Mutations in a nanobody modelled against a GRF-type domain-containing protein

A tryptophan in a loop between two strands is the most distinctive residue of this site, on a GRF-type domain-containing protein from Triticinae. The neighboring strands carry more aromatic side chains, and nearby helices add charged ones. All structures and outcomes here are computed, and no effect on binding comes from an experiment.

Target, possibly one domain of the protein: MSSSSIGSACSHGGAIRRRGAAARSPVPYREQPMEYEPAVFCGRCGRKAPRWISWSVANPGRRYYSCVEAQHGFIQWHDDPTSPFLRVLLGDLRDRVRS

Starting nanobody: QVQLQESGGGLVQAGGSLRLSCAASGSLSSNNLAGWYRQAPGKEREFVAGINFADMTAYADSVKGRFTISRDNDTVYLQMNSLKPEDTAVYYCAANDDPAYGFDGDMDYWGQGTQVTVSS

Modelled complex:
């Protein structure tokens, strides 16, 4: 069946409001999710995938690529695993900002 | 330690609507995935709808056009319209906190479930 028309994550390029994970980030994104190069593409739909910053317990501060299409999901990590030291430090800072 | 609590289930006539809510107690990351699953008697649990870290959504084919997932910070909603008897099930809210997982993997956190019964 035809693909659904997805309202893209066109929150970059002069957009005032942050959306999604960028809006819920403990710190502002200095680079919008689509402003990186070279492009990484979703293998399921071929579109340029945004680059996000994880703030999970396991991977705080670690950048990754994940398609805007929810069913296509995670593609790959940009950064190596967050070091044990930084995992604790960034986790503590995240939690303090959110408290 | 995240705990999820569903509400909004109940008995409704076919063609009717219900709105489910899922409140999280505790701290989920900005990258969390959240979704709804359902399990009818004698059937395996199945994915219904999900919302990702970019607030983009995914739906099972059986509910597309009838159900809408949305999110407001700590609360995830499922608006269920044009309900059919086949939608009768226990609906579970689920979430995970690691972006390396999708909706087709195991979710880290699960609610207790809320019964939705659609009468003909």
């Amino acid at each position: 069946m035809s693909s659904s028309s997805i309202g893209s994550a066109c929150s970059h390029g002069g957009a005032i409001r942050r959306r999604g994970a960028a809006a819920r980030s403990p710190v502002p994104y200095r680079e919008q999710p689509m402003e990186y190069e070279p492009a990484v593409f979703c293998g399921r739909c071929g579109r340029k995938a945004p680059r996000w910053i994880s703030w999970s317990v396991a991977n705080p501060g670690r950048r990754y690529y994940s398609c805007v299409e929810a069913q296509h999901g995670f593609i790959q990590w940009h950064d190596d695993p967050t070091s044990p030291f930084l995992r604790v430090l960034l986790g503590d800072l995240r939690d303090r900002v959110r408290s | 330690q995240v705990q999820l609590q569903e509400s909004g289930g109940g008995l409704v006539q076919a063609g009717g609507s219900l709105r489910l809510s899922c409140a999280a107690s505790g701290s989920l990351s900005s990258n969390n995935l959240a979704g709804w699953y359902r399990q009818a008697p004698g059937k395996e649990r199945e994915f219904v709808a999900g919302i990702n870290f970019a607030d983009m959504t995914a739906y099972a084919d059986s509910v597309k056009g009838r159900f809408t997932i949305s999110r407001d910070n700590d609360t995830v909603y499922l608006q269920m319209n044009s309900l059919k008897p086949e939608d009768t099930a226990v609906y579970y809210c689920a979430a995970n906190d690691d972006p390396a997982y999708g909706f087709d993997g195991d979710m880290d956190y699960w609610g207790q479930g809320t019964q939705v019964t659609v009468s003909s």

Residues are numbered sequentially along each chain, without an antibody numbering scheme. Mutations are always in the nanobody, and each mutant is made from and compared with the parent, the best design so far. The starting design has no reliable pose on the target.

The first mutant combines S to Y at position 29 in CDR1 with P to R at position 99 in CDR3, and is computed to be unfavorable. It adds an aromatic ring and a positive charge, but neither it nor the parent docks reliably, so contacts cannot explain the result.

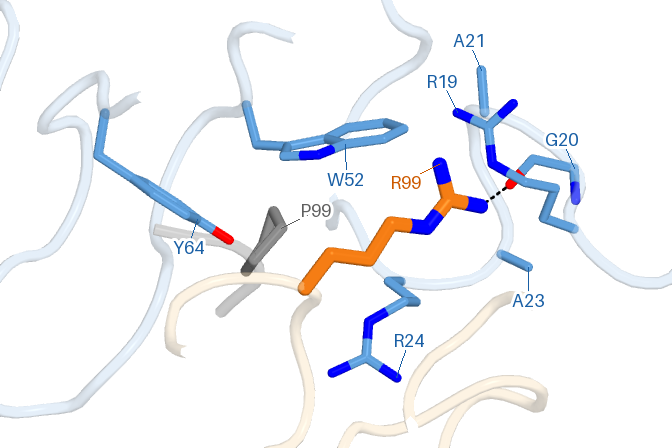
P to R at position 99 near target R24, W52 and Y64, with the old binder laid onto the new pose, the old side chain gray, the new one orange and target residues blue. The close-ups each come from a single predicted structure, whose polar contacts are dashed; some don't hold up in repeat predictions, and the text doesn't count them.

A to S at position 58 in CDR2, together with A to P at position 100 in CDR3, is predicted to destabilize the complex. Serine adds a hydroxyl and proline restricts the backbone, yet the placement stays uncertain.

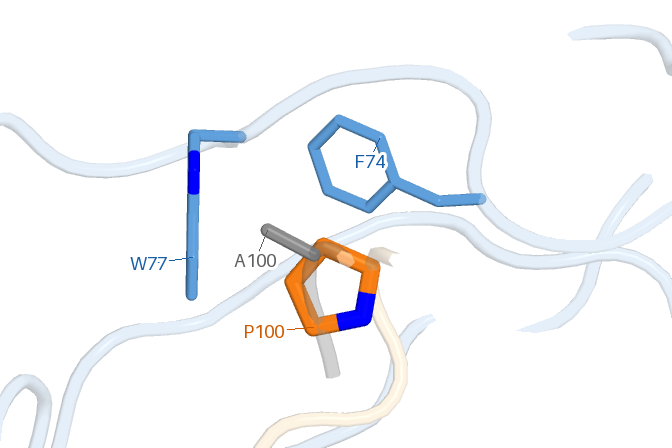
A to P at position 100, with target F74 and W77.

Pairing F to L at position 53 in CDR2 with D to Y at position 97 in CDR3 is computed to be unfavorable. One loop loses a ring and the other trades a charge for one, with no dependable contacts to interpret.

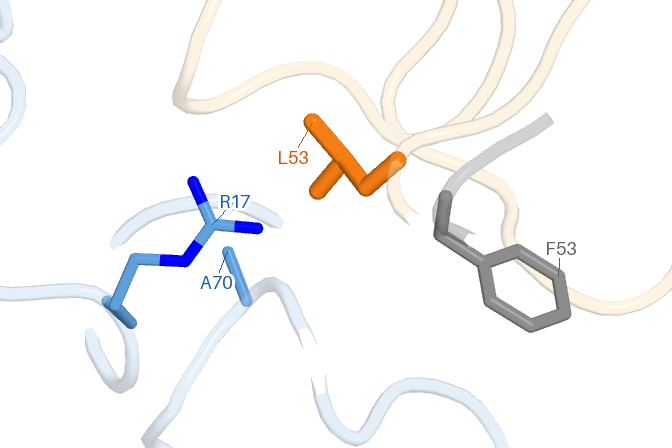
F to L at position 53 near target R17 and A70, with the old binder laid onto the new pose.

On its own, F to P at position 53 is predicted to destabilize the complex. Proline removes the aromatic ring and a backbone hydrogen-bond donor, but without a settled pose the cause is unknown.

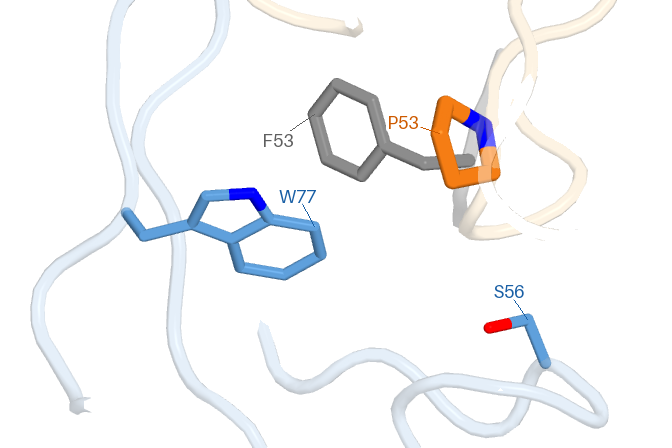
F to P at position 53 near target S56 and W77, with the old binder laid onto the new pose.

D to Q at position 55 in CDR2, with P to I at position 99, is computed to be unfavorable. Removing a negative charge and freeing the CDR3 backbone leave the binding mode unresolved.

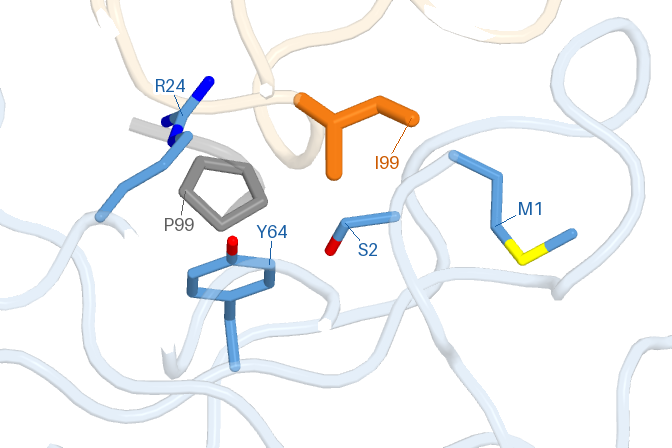
P to I at position 99 near target R24 and Y64, with the old binder laid onto the new pose.

Two CDR1 mutations, L to H at position 28 and S to L at position 30, are together predicted to destabilize the complex. They shift a hydrophobic side chain along the loop, and no trustworthy interface emerges.

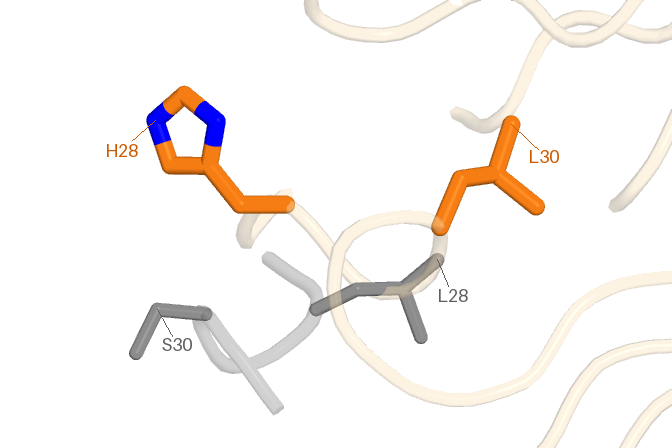
L to H at position 28 and S to L at position 30, with the old binder laid onto the new pose and no target residue close enough to draw.

Within CDR2, N to S at position 52 plus A to I at position 58 is computed to be unfavorable. A polar side chain shortens and a nonpolar one grows, again without a defined pose.

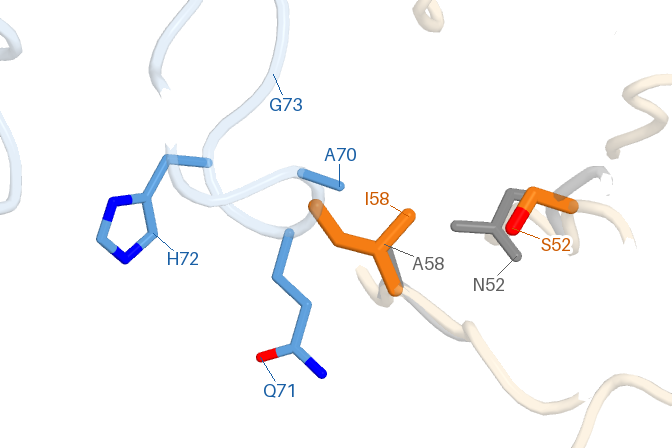
N to S at position 52 and A to I at position 58 near target A70, Q71 and H72, with the old binder laid onto the new pose.

A mutant with D to Y at position 55 and Y to L at position 59 is predicted to destabilize the complex. CDR2 becomes more hydrophobic, but the uncertain docking offers no structural explanation.

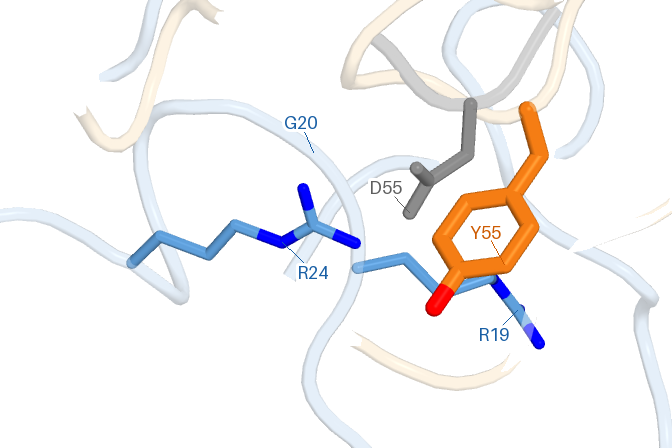
D to Y at position 55, with target R19, G20 and R24.

In CDR3, A to T at position 100 with Y to G at position 101 is computed to be favorable. A defined pose appears, in which nanobody T100 packs against target F74 and W77, while G101 makes no persistent contact. Threonine may offer these rings more surface than alanine, and glycine may remove obstructing bulk or let the loop turn, but the two contributions cannot be separated. This mutant becomes the parent.

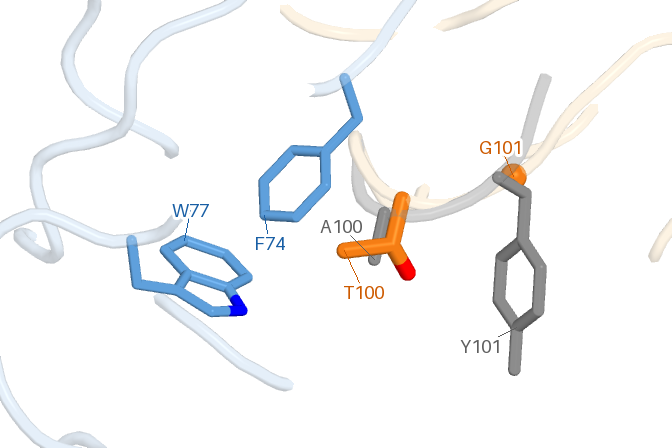
A to T at position 100 and Y to G at position 101, with target F74 and W77.

A to S at position 58, combined with D to E at position 97, is predicted to destabilize the complex. In the parent, nanobody A58 rests on target Q71 and nanobody D97 on target S56, whereas the mutant has no reliable pose. Both mutations are conservative, suggesting that at least one position has little tolerance for added polarity or length. Neither is kept.

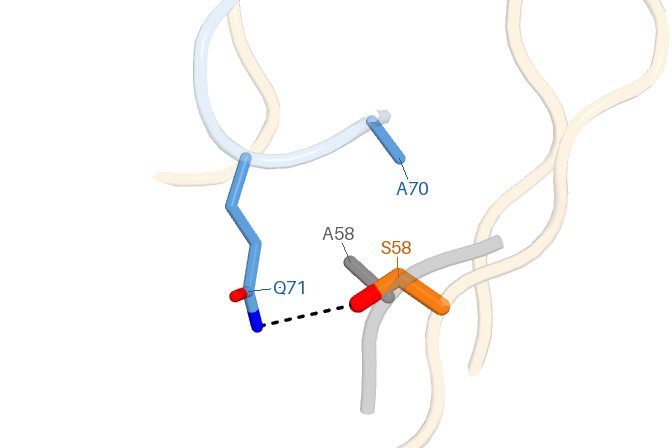
A to S at position 58, with target A70 and Q71.

L to N at position 28 is computed to be favorable. The leucine only grazes target R98, whereas the asparagine packs against target R94 and hydrogen-bonds to target D95. An amide plausibly suits this charged helix better than a hydrocarbon does. Elsewhere, nanobody P99 gains packing on target F74, while nanobody N31 loses hydrogen bonds to target Y64 and to the backbone of target I53 and W55, so the result reflects an exchange of contacts. The mutation is carried forward.

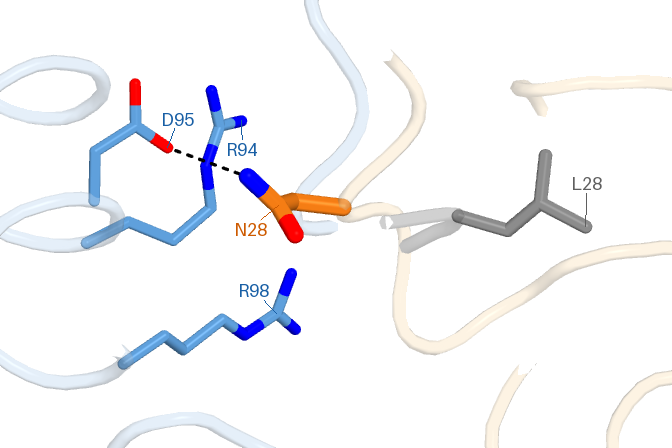
L to N at position 28, with target R94, D95 and R98.

S to D at position 30, together with F to P at position 53, is predicted to stabilize the complex greatly. The serine only brushes target R24, W55 and R98. The aspartate forms a salt bridge with R98, hydrogen-bonds to the backbone of W55 and packs on W55 and S56, so its carboxylate appears well placed between the target's helix and loop. At position 53, proline keeps the backbone hydrogen bond to target A21, loses the one to target R24, and packs on target Y64 instead of S66. Nearby, nanobody N52 gains a hydrogen bond to the backbone of target C67, and nanobody D55 packs on target G20.

The same proline alone was computed to be unfavorable in the starting design. Its effect may depend on an established pose, or the aspartate may supply the gain, and these mutants cannot tell which. Both mutations enter the parent.

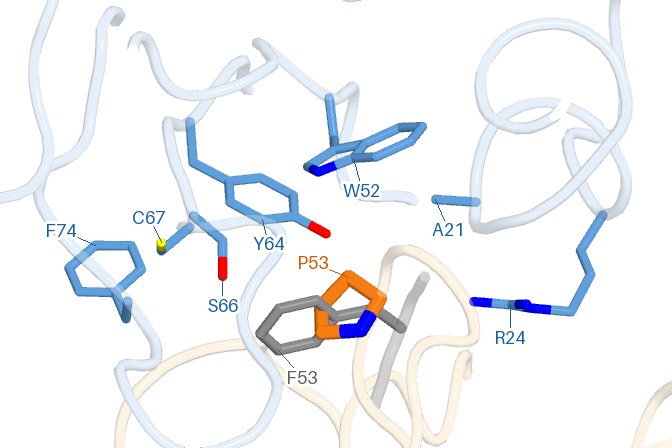
F to P at position 53, with target A21, R24, Y64 and S66.

A to M at position 34 in CDR1 is computed to be strongly unfavorable. The alanine has no steady contact with the target, yet the mutant loses its defined pose. Direct contacts do not explain this, though the larger side chain might disturb how the nanobody supports its loops. Alanine stays.

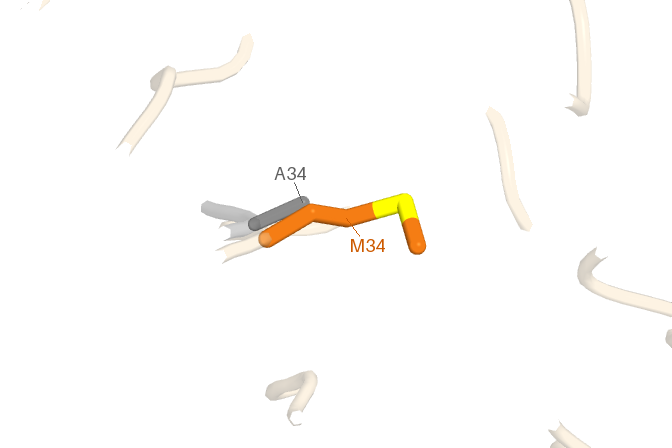
A to M at position 34, with no target residue close enough to draw.

Combining D to L at position 30 with P to R at position 99 is predicted to destabilize the complex severely. Leucine cannot reproduce the aspartate's salt bridge to target R98 or its side-chain hydrogen bonding. Arginine puts a long, charged side chain where proline packs against target Y64, F74 and W77. Either mismatch could account for the loss of a reliable pose, and the parent is unchanged.

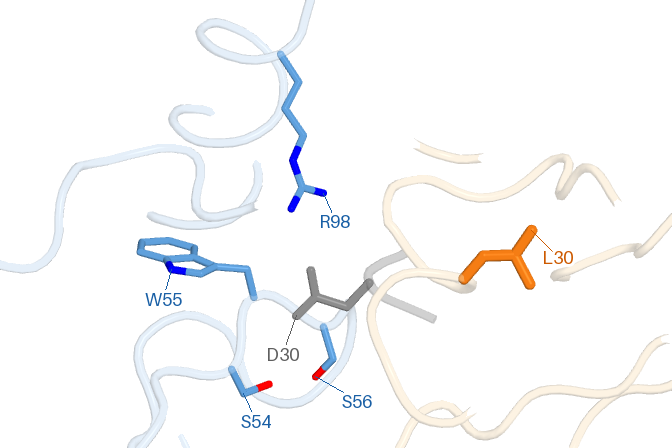
D to L at position 30 near target W55, S56 and R98, with the mutant laid onto the parent's pose.

N to I at position 32 in CDR1 is computed to be highly unfavorable. The asparagine lies at the fringe of target A21, R24 and Y64, and the isoleucine finds no lasting partner. The pose shifts: nanobody D30 loses its hydrogen bond and packing with target W55, and nanobody P53 leaves target Y64. The asparagine may therefore help position neighboring residues, and it is retained.

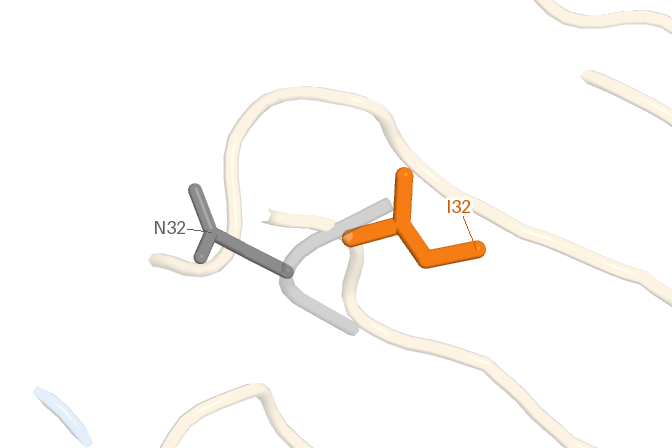
N to I at position 32, with the old binder laid onto the new pose and no target residue close enough to draw.

P to L at position 99, with G to Y at position 101, is predicted to cause a large destabilization of the complex. The parent's proline sits against three target aromatics and its glycine has no steady partner, while the mutant no longer docks reliably. Leucine is also nonpolar, so hydrophobicity alone may not suffice at position 99, although the restored tyrosine could equally be responsible. Both mutations are discarded.

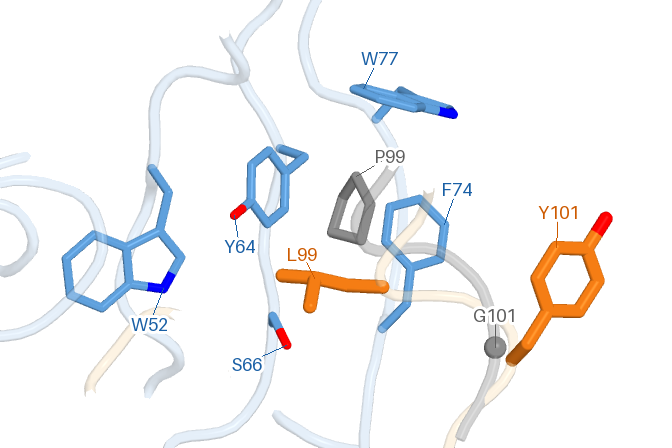
P to L at position 99 and G to Y at position 101 near target Y64, F74 and W77, with the mutant laid onto the parent's pose.

D to S at position 97 plus G to P at position 101 is computed to be very unfavorable. The aspartate packs on target S56 and hydrogen-bonds to the backbone of target V57, whereas serine only skims S56. The proline makes marginal contact with target G73 and F74. Nanobody T100 loses its packing on target F74, and nanobody P53 its packing on target Y64. A shorter side chain at 97, a stiffer backbone at 101, or both may displace CDR3, and neither mutation is kept.

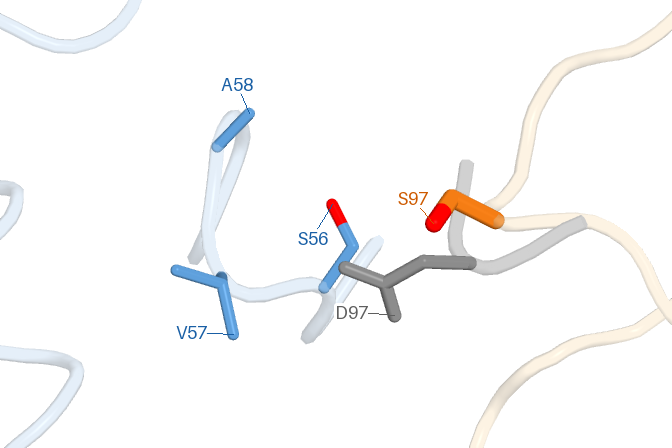
D to S at position 97, with target S56, V57 and A58.

The best design carries N28, D30, P53, T100 and G101. It has a confidently modelled interface and is predicted to form a far more stable complex than the starting nanobody.

Final nanobody: QVQLQESGGGLVQAGGSLRLSCAASGSNSDNNLAGWYRQAPGKEREFVAGINPADMTAYADSVKGRFTISRDNDTVYLQMNSLKPEDTAVYYCAANDDPTGGFDGDMDYWGQGTQVTVSS

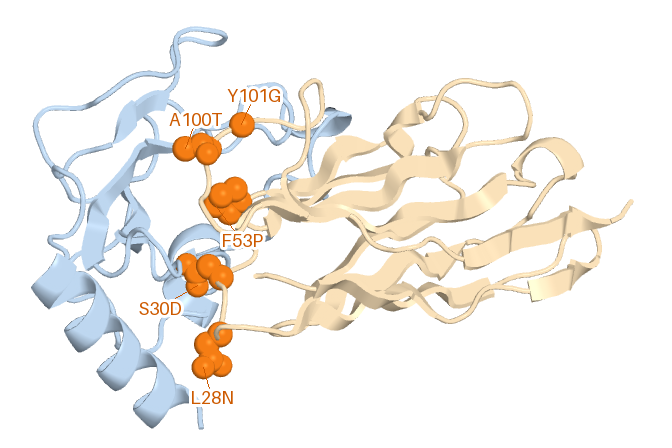
The whole final complex, with the target pale blue, the nanobody pale orange and the side chains that differ from the start as orange spheres.

The predictions favor compact side chains against the target's aromatic patch: nanobody P99 on Y64, F74 and W77, nanobody T100 on F74 and W77, and nanobody P53 on Y64. Around this patch they favor polar partners. In CDR1, an amide at 28 meets target D95, and a carboxylate at 30 links target R98 with the W55 backbone. In CDR3, D97 bonds to the backbone of target V57, and D98 to target S56 and N59. In CDR2, D55 pairs with target R24, N52 bonds to the backbone of target C67 and V68, A54 and M56 pack on target V68, and A58 rests on target Q71. Framework R71 lies near target R24, a possible repulsion that remains untested.

The predictions also favor keeping nanobody N32, A34 and G101, although they contact the target little or not at all. They argue against isoleucine at 32 and methionine at 34. With less certainty, because the mutations come in pairs, they argue against leucine at 30, serine at 58, a longer or shorter side chain at 97, larger residues at 99, and tyrosine or proline at 101.